Fitting a nanobody to a helical face of a bacterial esterase

A protein surface that mixes hydrocarbon with charge poses a chemical problem: covering its nonpolar groups is favorable, but stripping water from their charged neighbors is costly unless new partners are supplied. The site here, a mostly helical face of an SGNH hydrolase-type esterase domain-containing protein from Lactobacillaceae, was such a surface. All binding outcomes below were predictions, drawn from complexes that were themselves computed rather than measured.

Target sequence: MDFTNKTVVTLGDSVTRGFDGTVNLRYNYPQYLAKYYNCRVSNNGINGATIYETLEKEIEKIKDKKYDIIVLMIGTNDYGHLDVPLVRVISKLTRLVRKLISEHHEAKIYAVLPLTRFDEDKNAANMIRYSDYTFNQLLDGLTEVYSAFQIPFIDWREYHSEFITDFNYKDMYQDQHVHPNAYTYRKLAFYIGDFIKNN

Starting nanobody: QLQLVESGGGLVQAGGSMRLSCAASGSIALYFFGWHRQAPGKQRELVAAIILSVTYYDDSVKGRFTISRDNTKNTVYLQMNSLKVEDTAVYYCARSDDFFEDEVDYWGQGTQVTVSS

Modelled complex:
């Protein structure tokens, strides 16, 4: 949908907030959406946010507000920080997405799966970290939730899979791990903005 | 009010297989379902759970039990293979928002599984 002059709220974690591993950047993907797509953005990203512990609070903060568009990008910290089984993460997300839809009937919801991540110089895709799942298993669970609610979503394994790769992540991530640098935040905004326009 | 009705229990020899069914009176598609069991003199314990296609298994049943569901029949299944005498229990179907932290919202009446040596 064309979203010029629309109100957009972005929910999520440090990648939504605009953290680069050291500082919160003024120019982050929500700010670049506002700049290049002429929308009004409320950036509600929280550094370190998880689906399991944090997303409910983010949803509660916008309960009485109206937006044209909601963008949800979250889950990497559940994998990276929590010893919580995947079934609990997915059950929590399912309940919270239902709540978000019921409280915001007027909003179009878009989801963005977590970016490809690297832990100790290794692609996390097929690695178990703290709990019982690989990063790909997290991504698959997220796609099932969003599909079941008919929420359009970006999966970076299929949508611009050249964006963050085994060959470029050290140049794209300021911390060579999970946090984009300024250049990468700008590209992220163009990919998300183009996805919103075309869905 | 959601109702859950278990079936498929009975007597089986050790090493055998059995499939439990849980018929729900309403939709199961976007809800967290689980199987608990209670052996004589023991507390009720979660053995398997499912949301969408994501599953959980207790370590005591991993590799032997499979939880599944059929949304068109509003039915949750527990396939139990390589059964042991220690699996003898009443098995309960359940729905909860979070089996690990919240109370169970709905219980079935249970079905007895007896594994003989």
């Amino acid at each position: 949908m064309d979203f010029t002059n629309k109100t957009v709220v972005t929910l999520g974690d440090s990648v939504t907030r605009g953290f680069d591993g050291t500082v919160n950047l003024r120019y982050n993907y929500p700010q670049y959406l506002a700049k290049y797509y002429n929308c009004r953005v409320s950036n509600n990203g929280i550094n370190g946010a998880t689906i399991y512990e944090t997303l409910e609070k983010e949803i509660e903060k916008i309960k009485d507000k109206k937006y044209d568009i909601i963008v949800l990008m979250i889950g990497t910290n559940d994998y990276g920080h929590l010893d919580v089984p995947l079934v609990r993460v997915i059950s929590k997300l399912t309940r919270l997405v239902r709540k978000l839809i019921s409280e915001h009937h007027e909003a179009k919801i878009y989801a963005v799966l977590p970016l490809t991540r690297f832990d100790e110089d290794k692609n996390a895709a097929n690695m178990i970290r703290y709990s019982d799942y690989t990063f790909n298993q997290l991504l698959d669970g997220l796609t099932e939730v969003y599909s079941a609610f008919q929420i359009p979503f970006i999966d970076w394994r299929e949508y611009h899979s050249e964006f963050i790769t085994d060959f470029n992540y050290k140049d794209m991530y300021q911390d060579q791990h999970v946090h984009p640098n300024a250049y990468t935040y700008r590209k992220l905004a163009f990919y998300i903005g183009d996805f919103i326009k075309n869905n | 009010q959601l109702q859950l009705v278990e079936s498929g229990g009975g007597l089986v020899q050790a090493g055998g297989s059995m499939r439990l069914s849980c018929a729900a009176s309403g939709s199961i598609a976007l809800y967290f379902f689980g199987w608990h069991r209670q052996a004589p003199g023991k507390q009720r314990e979660l053995v398997a759970a499912i949301i969408l296609s994501v599953t959980y298994y207790d370590d005591s049943v991993k590799g032997r039990f499979t939880i599944s569901r059929d949304n068109t029949k509003n039915t949750v299944y527990l396939q139990m293979n390589s059964l042991k005498v220690e699996d003898t229990a009443v098995y309960y179907c359940a729905r909860s928002d979070d089996f690990f932290e919240d109370e169970v919202d709905y219980w079935g009446q249970g079905t007895q599984v007896t594994v003989s040596s």

Numbering is sequential along each chain and follows no antibody convention. Every mutation was made in the binder, on the best design so far, called the incumbent.

As for L52F in CDR2, the binder ended up with about the same predicted binding as before. Leucine had rested against target E144 and V145, and the larger ring also reached I90, T94 and A148. The wider coverage brought no evident benefit, so the starting design remained the incumbent.

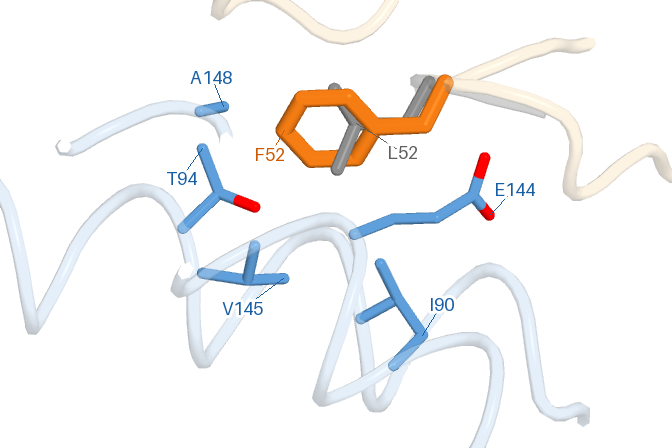
L52F beside target I90, T94, E144, V145 and A148, with the old side chain gray, the new one orange and target residues blue. Here and below, any dashes link polar atoms that lie close in one sampled model; the discussion ignores those that don't recur across predictions.

Following L30W in CDR1, the target was predicted to be bound far worse than by the incumbent. L30 had leaned on target F149 and made a backbone hydrogen bond to R98. The mutant could not be placed reliably on the target, perhaps because the indole was too bulky, and it was dropped.

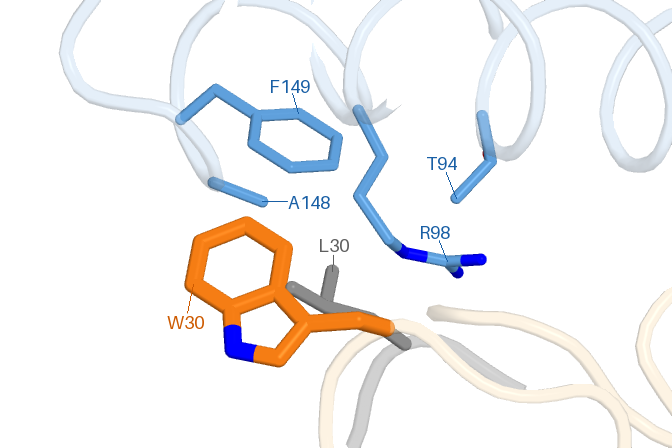
L30W near target T94, R98, A148 and F149.

With I51R in CDR2 and F100M in CDR3, binding was expected to be severely compromised. I51 had nestled among target V87, I90, S91 and T94, while F100 lay against R88. No dependable complex emerged. Burying a charge at position 51 was a plausible cause, though the mutations were not separated, and neither was kept.

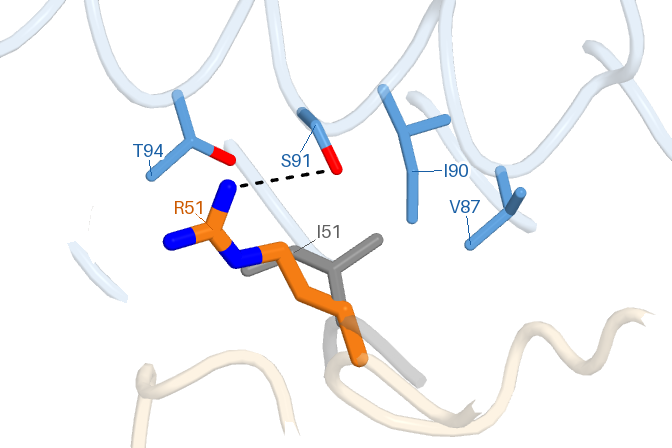
I51R among target V87, I90, S91 and T94.

L52F, together with D97N and D98G in CDR3, rendered the binder more potent in predicted binding. F52 again spread across the target's helices. Binder residue 97 moved its backbone hydrogen bond from target S91 to R95, and residue 98 gave up a hydrogen bond to target Y52 and a salt bridge with R88. Binder F99 settled onto target P85, V87 and R88, while I51, V54 and F100 each lost some packing. Since L52F alone had been neutral, the CDR3 mutations probably contributed, perhaps by letting that loop rearrange. This mutant became the incumbent.

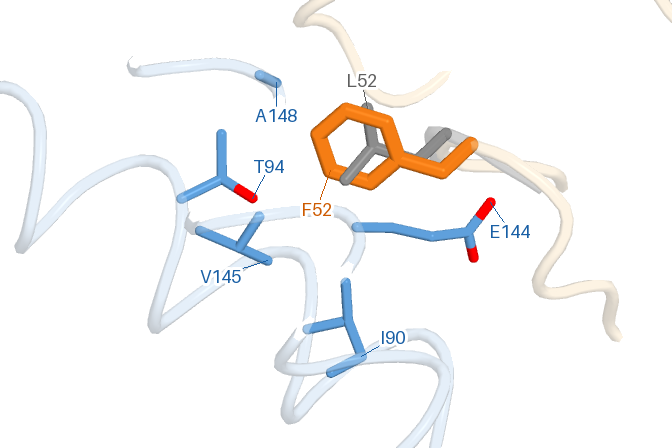
L52F in the triple mutant, with target I90, T94, E144, V145 and A148.

As for I50M, F52H and S53K, all in CDR2, the binder ended up binding far worse in the prediction. Histidine formed a hydrogen bond to target T94 but let go of I90 and A148. Lysine lay against target E144 without the hydrogen bonds that serine had made, so neighboring opposite charges did not guarantee a salt bridge. Binder residue 50 only grazed target V87 either way, which made the other mutations likelier causes. The incumbent stood.

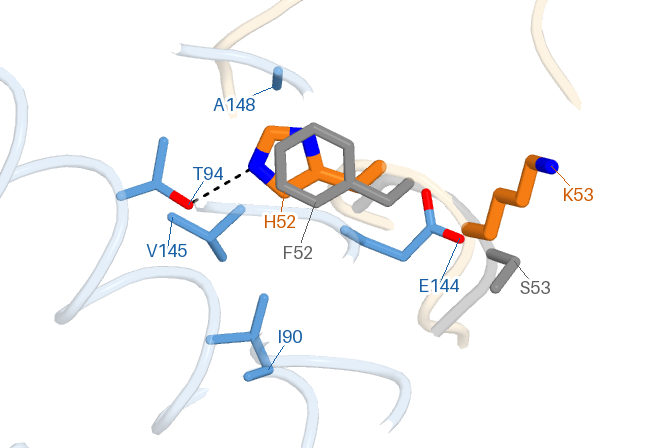
F52H and S53K facing target I90, T94, E144, V145 and A148.

Following F32V in CDR1, along with F52A and F99L, predicted binding fell far below the incumbent's. Each side chain shrank: A52 held only target E144, V32 scarcely reached S91, and L99 lost P85. Binder N97 also parted from target R95. The combined loss of packing probably explained the result, and the mutant was set aside.

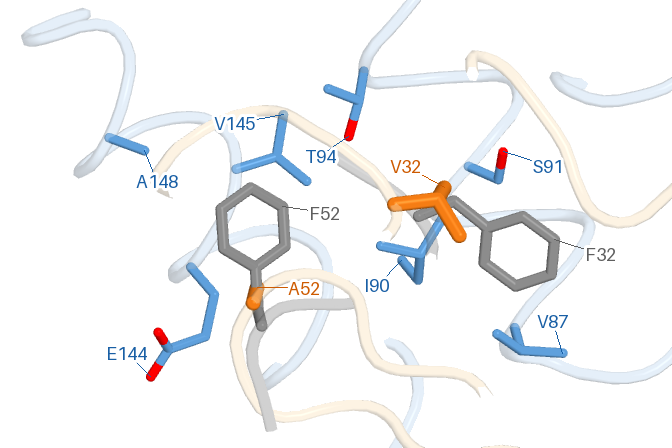
F52A and F32V with target V87, I90, S91, T94, E144, V145 and A148.

With F32L alone, binding was expected to improve. Phenylalanine had touched target V87 and S91, whereas leucine touched only S91. Losing a contact did not explain the gain, although a smaller, still nonpolar side chain may have fitted against the helix more comfortably. L32 was carried forward.

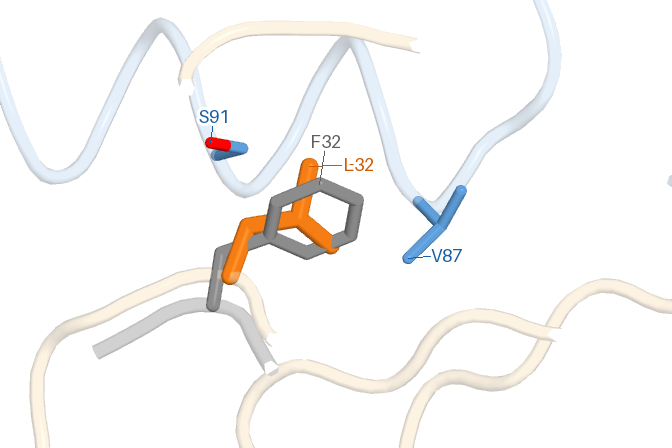
F32L next to target V87 and S91.

L32Q, F52N and N97W rendered the binder far less potent in the prediction. Q32 added a hydrogen bond to target S91, but N52 retained only E144, and W97 lay on R95 without the former backbone hydrogen bond. Extra packing by binder L30 and I51 apparently could not compensate, and the incumbent was retained. A new hydrogen bond often earns little, because it replaces one to water.

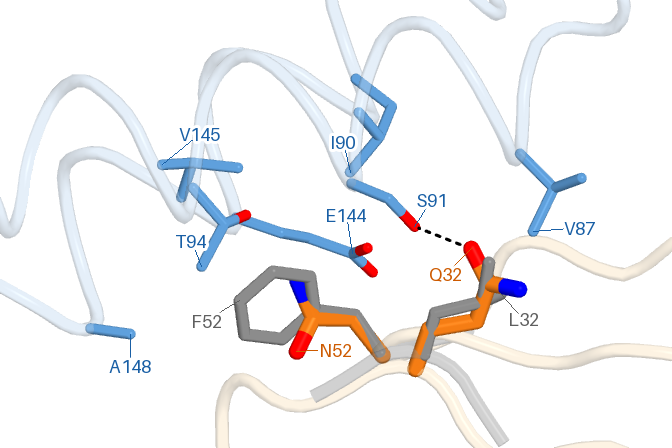
F52N and L32Q with target V87, I90, S91, T94, E144, V145 and A148.

As for Y31M in CDR1 with I51K and Y56T in CDR2, the binder ended up with far weaker computed binding. M31 lost tyrosine's hold on target R98, and neighboring binder L30 and L32 lost their contacts too. T56 exchanged packing on target P85 for a hydrogen bond to D132. K51 still met target I90, S91 and T94, but presumably paid for bringing a charge there. None of these mutations was kept.

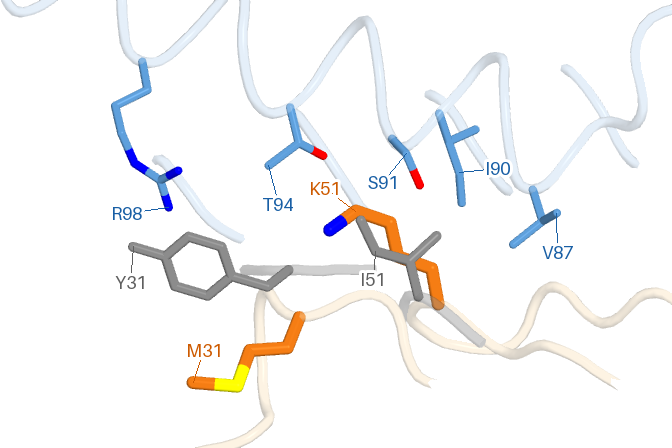
I51K and Y31M near target V87, I90, S91, T94 and R98.

Following I51L and the CDR3 mutation E103S, the target was predicted to be bound less well than by the incumbent, which stayed. Leucine kept target I90 and S91 but lost T94, as did binder F52, and binder Y31 slipped off target R98. Serine could not replace the salt bridge from E103 to target R88. Either the altered branching or the missing charge could have been responsible.

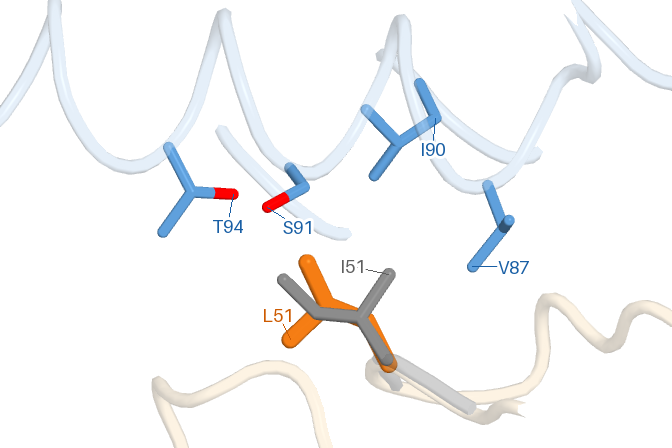
I51L among target V87, I90, S91 and T94.

With N97D and F100G, binding was expected to be essentially untouched. Aspartate made a salt bridge with target R95 in place of asparagine's backbone hydrogen bond, possibly an even trade. F100 had by then only brushed target R88, so its ring probably had little to contribute. The incumbent did not change.

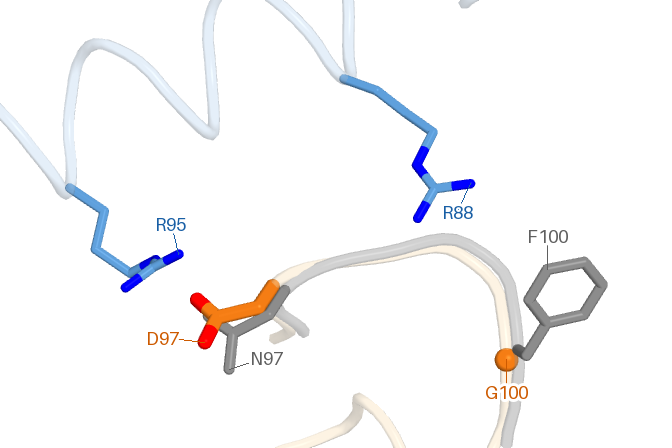
N97D and F100G beside target R88 and R95.

L32Y and Y56E rendered the binder far less potent in modeled binding. Y32 touched target V87 as well as S91, while E56 kept P85 and V87 and added a salt bridge with R88. These contacts did not account for the decline. Removing water from a hydroxyl and a carboxylate beside nonpolar residues may have been the hidden cost, and the pair was discarded.

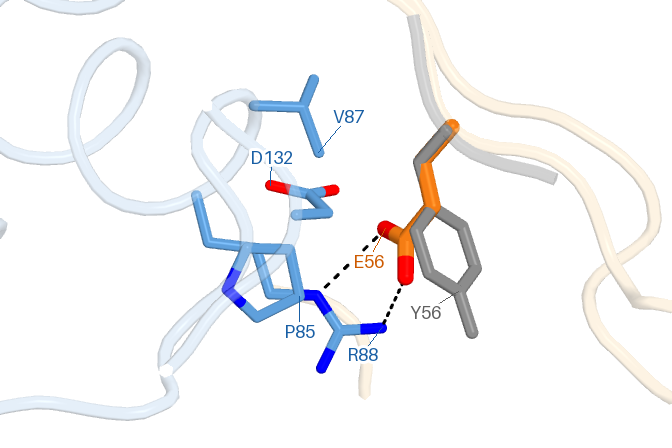
Y56E near target P85, V87, R88 and D132.

As for L32K, I51T and Y56V, the binder ended up far worse in predicted binding, and the incumbent stood. The original side chains had together covered target P85, V87, I90, S91 and T94. No trustworthy arrangement was found for the mutant, so its contacts were unknown, but added polarity and reduced bulk plausibly undermined this central patch.

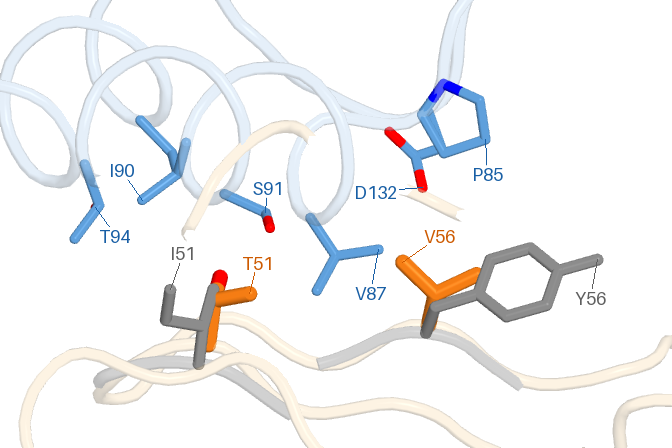
I51T and Y56V laid onto the earlier design's pose, with target P85, V87, I90, S91, T94 and D132.

Following L30N, L32F and Y56M, computed binding was far weaker than the incumbent's. N30 preserved the backbone hydrogen bond to target R98 but lost F149. F32 regained target V87, and M56 kept tyrosine's partners. Undoing the favorable F32L probably did some harm, and uncovering target F149 may have added to it. The mutant was dropped.

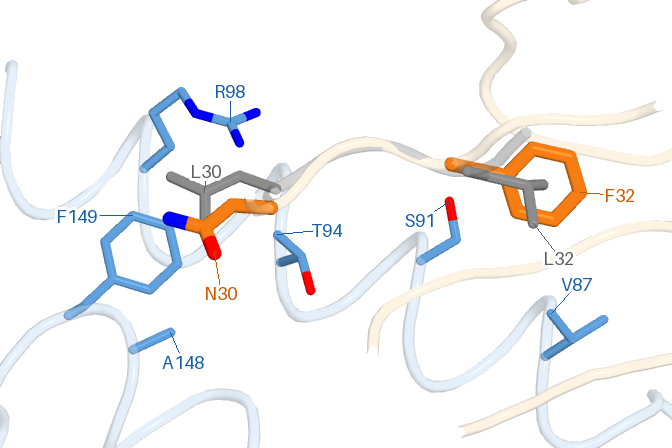
L30N and L32F with target V87, S91, T94, R98, A148 and F149.

With F99K and F100S in CDR3, binding was predicted to improve. F99 had covered target P85, V87 and R88, whereas lysine lay along R95, presumably using its hydrocarbon stem, since both tips are positive. S100 only skimmed the target. Binder G98 gained a backbone hydrogen bond to target R95, and binder L32 and I51 both reached target V87, though I51 left T94. The benefit may have come from this wider resettling and could not be assigned to either mutation alone. Both entered the incumbent.

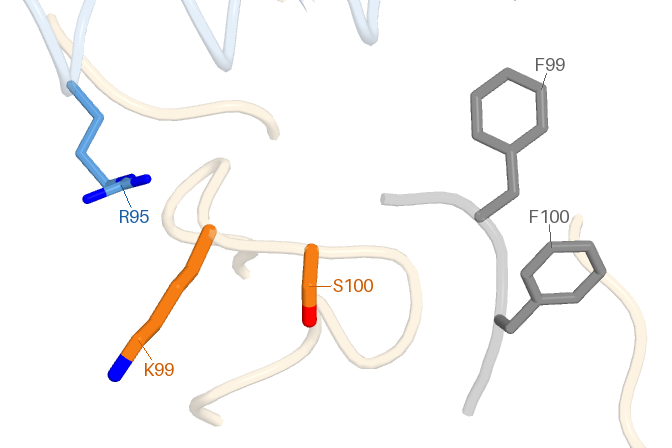
F99K and F100S near target R95, with the old binder laid onto the new pose.

A49Y in CDR2 rendered the binder less potent in the prediction. Alanine had hardly reached target V87, while tyrosine pressed on V87 and R88 and hydrogen-bonded to the latter. However, binder L32 and I51 both lost target V87, even as I51 recovered T94. The large ring seemed to displace its neighbors from useful positions, so A49 was retained.

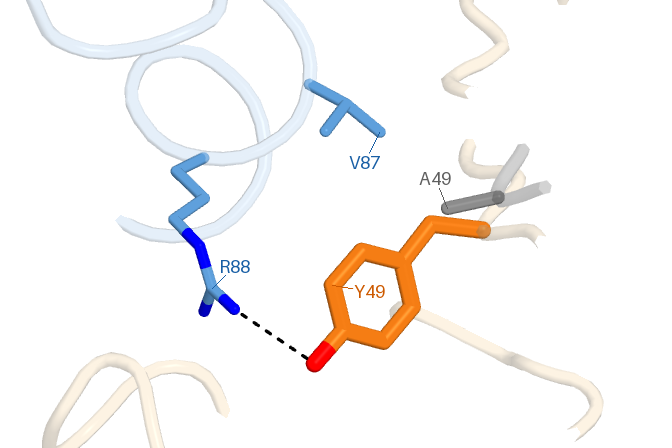
A49Y against target V87 and R88.

As for T55M in CDR2, the binder ended up with roughly unchanged predicted binding. Both side chains merely grazed target V87, which suggested a peripheral position, and binder Y56 lost target P85 at no evident cost. The incumbent kept T55.

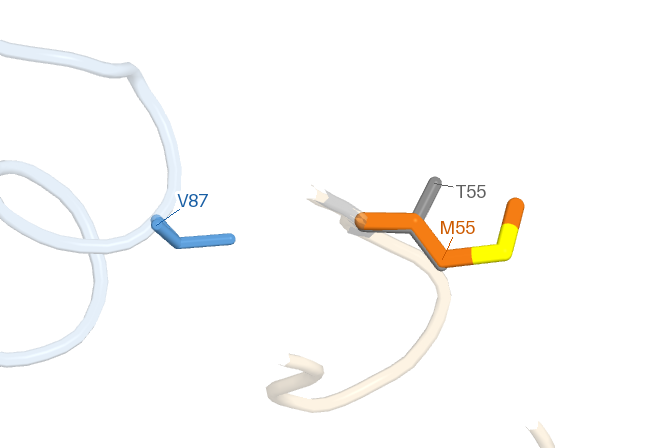
T55M beside target V87.

The best design overall carried F32L, L52F, D97N, D98G, F99K and F100S. It was predicted to bind far better than the start, and its interface was modeled with confidence.

Final nanobody: QLQLVESGGGLVQAGGSMRLSCAASGSIALYLFGWHRQAPGKQRELVAAIIFSVTYYDDSVKGRFTISRDNTKNTVYLQMNSLKVEDTAVYYCARSNGKSEDEVDYWGQGTQVTVSS

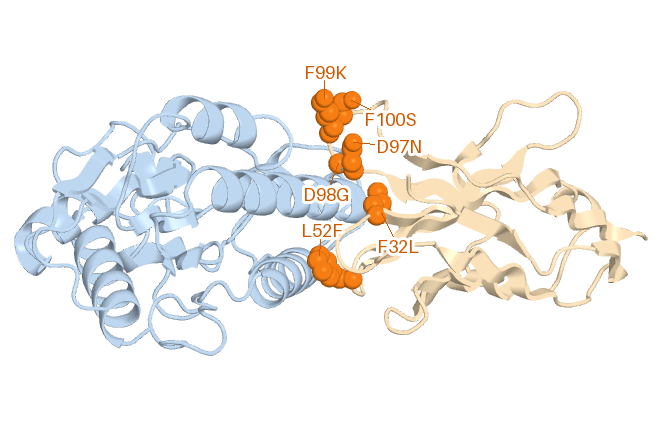
The whole final complex, with the target pale blue, the binder pale orange and side chains that differ from the start as orange spheres.

The predictions favored a binder with a closely fitted nonpolar center: leucine at 32 and isoleucine at 51 against the target helix around V87 and S91, supported by binder V54 and Y56 over target P85, L86 and V87. Position 52 suited a sizable hydrophobic side chain facing target V145, with leucine and phenylalanine about equal when compared alone. In CDR1, L30 covered target F149 and Y31 lay against target R98.

Around that center, the favored design paired binder S53 with target E144, binder E103 with target R88, and the backbone at binder G98 with target R95. CDR3 tolerated the most change and did best with lysine at 99 and serine at 100. The predictions argued against large rings at 30 and 49 and, on the less direct evidence of combined mutations, against charge at 51, small or polar residues at 52, and polar ones at 32. They gave no reason to trade well-fitted nonpolar packing at the center for an extra hydrogen bond or salt bridge.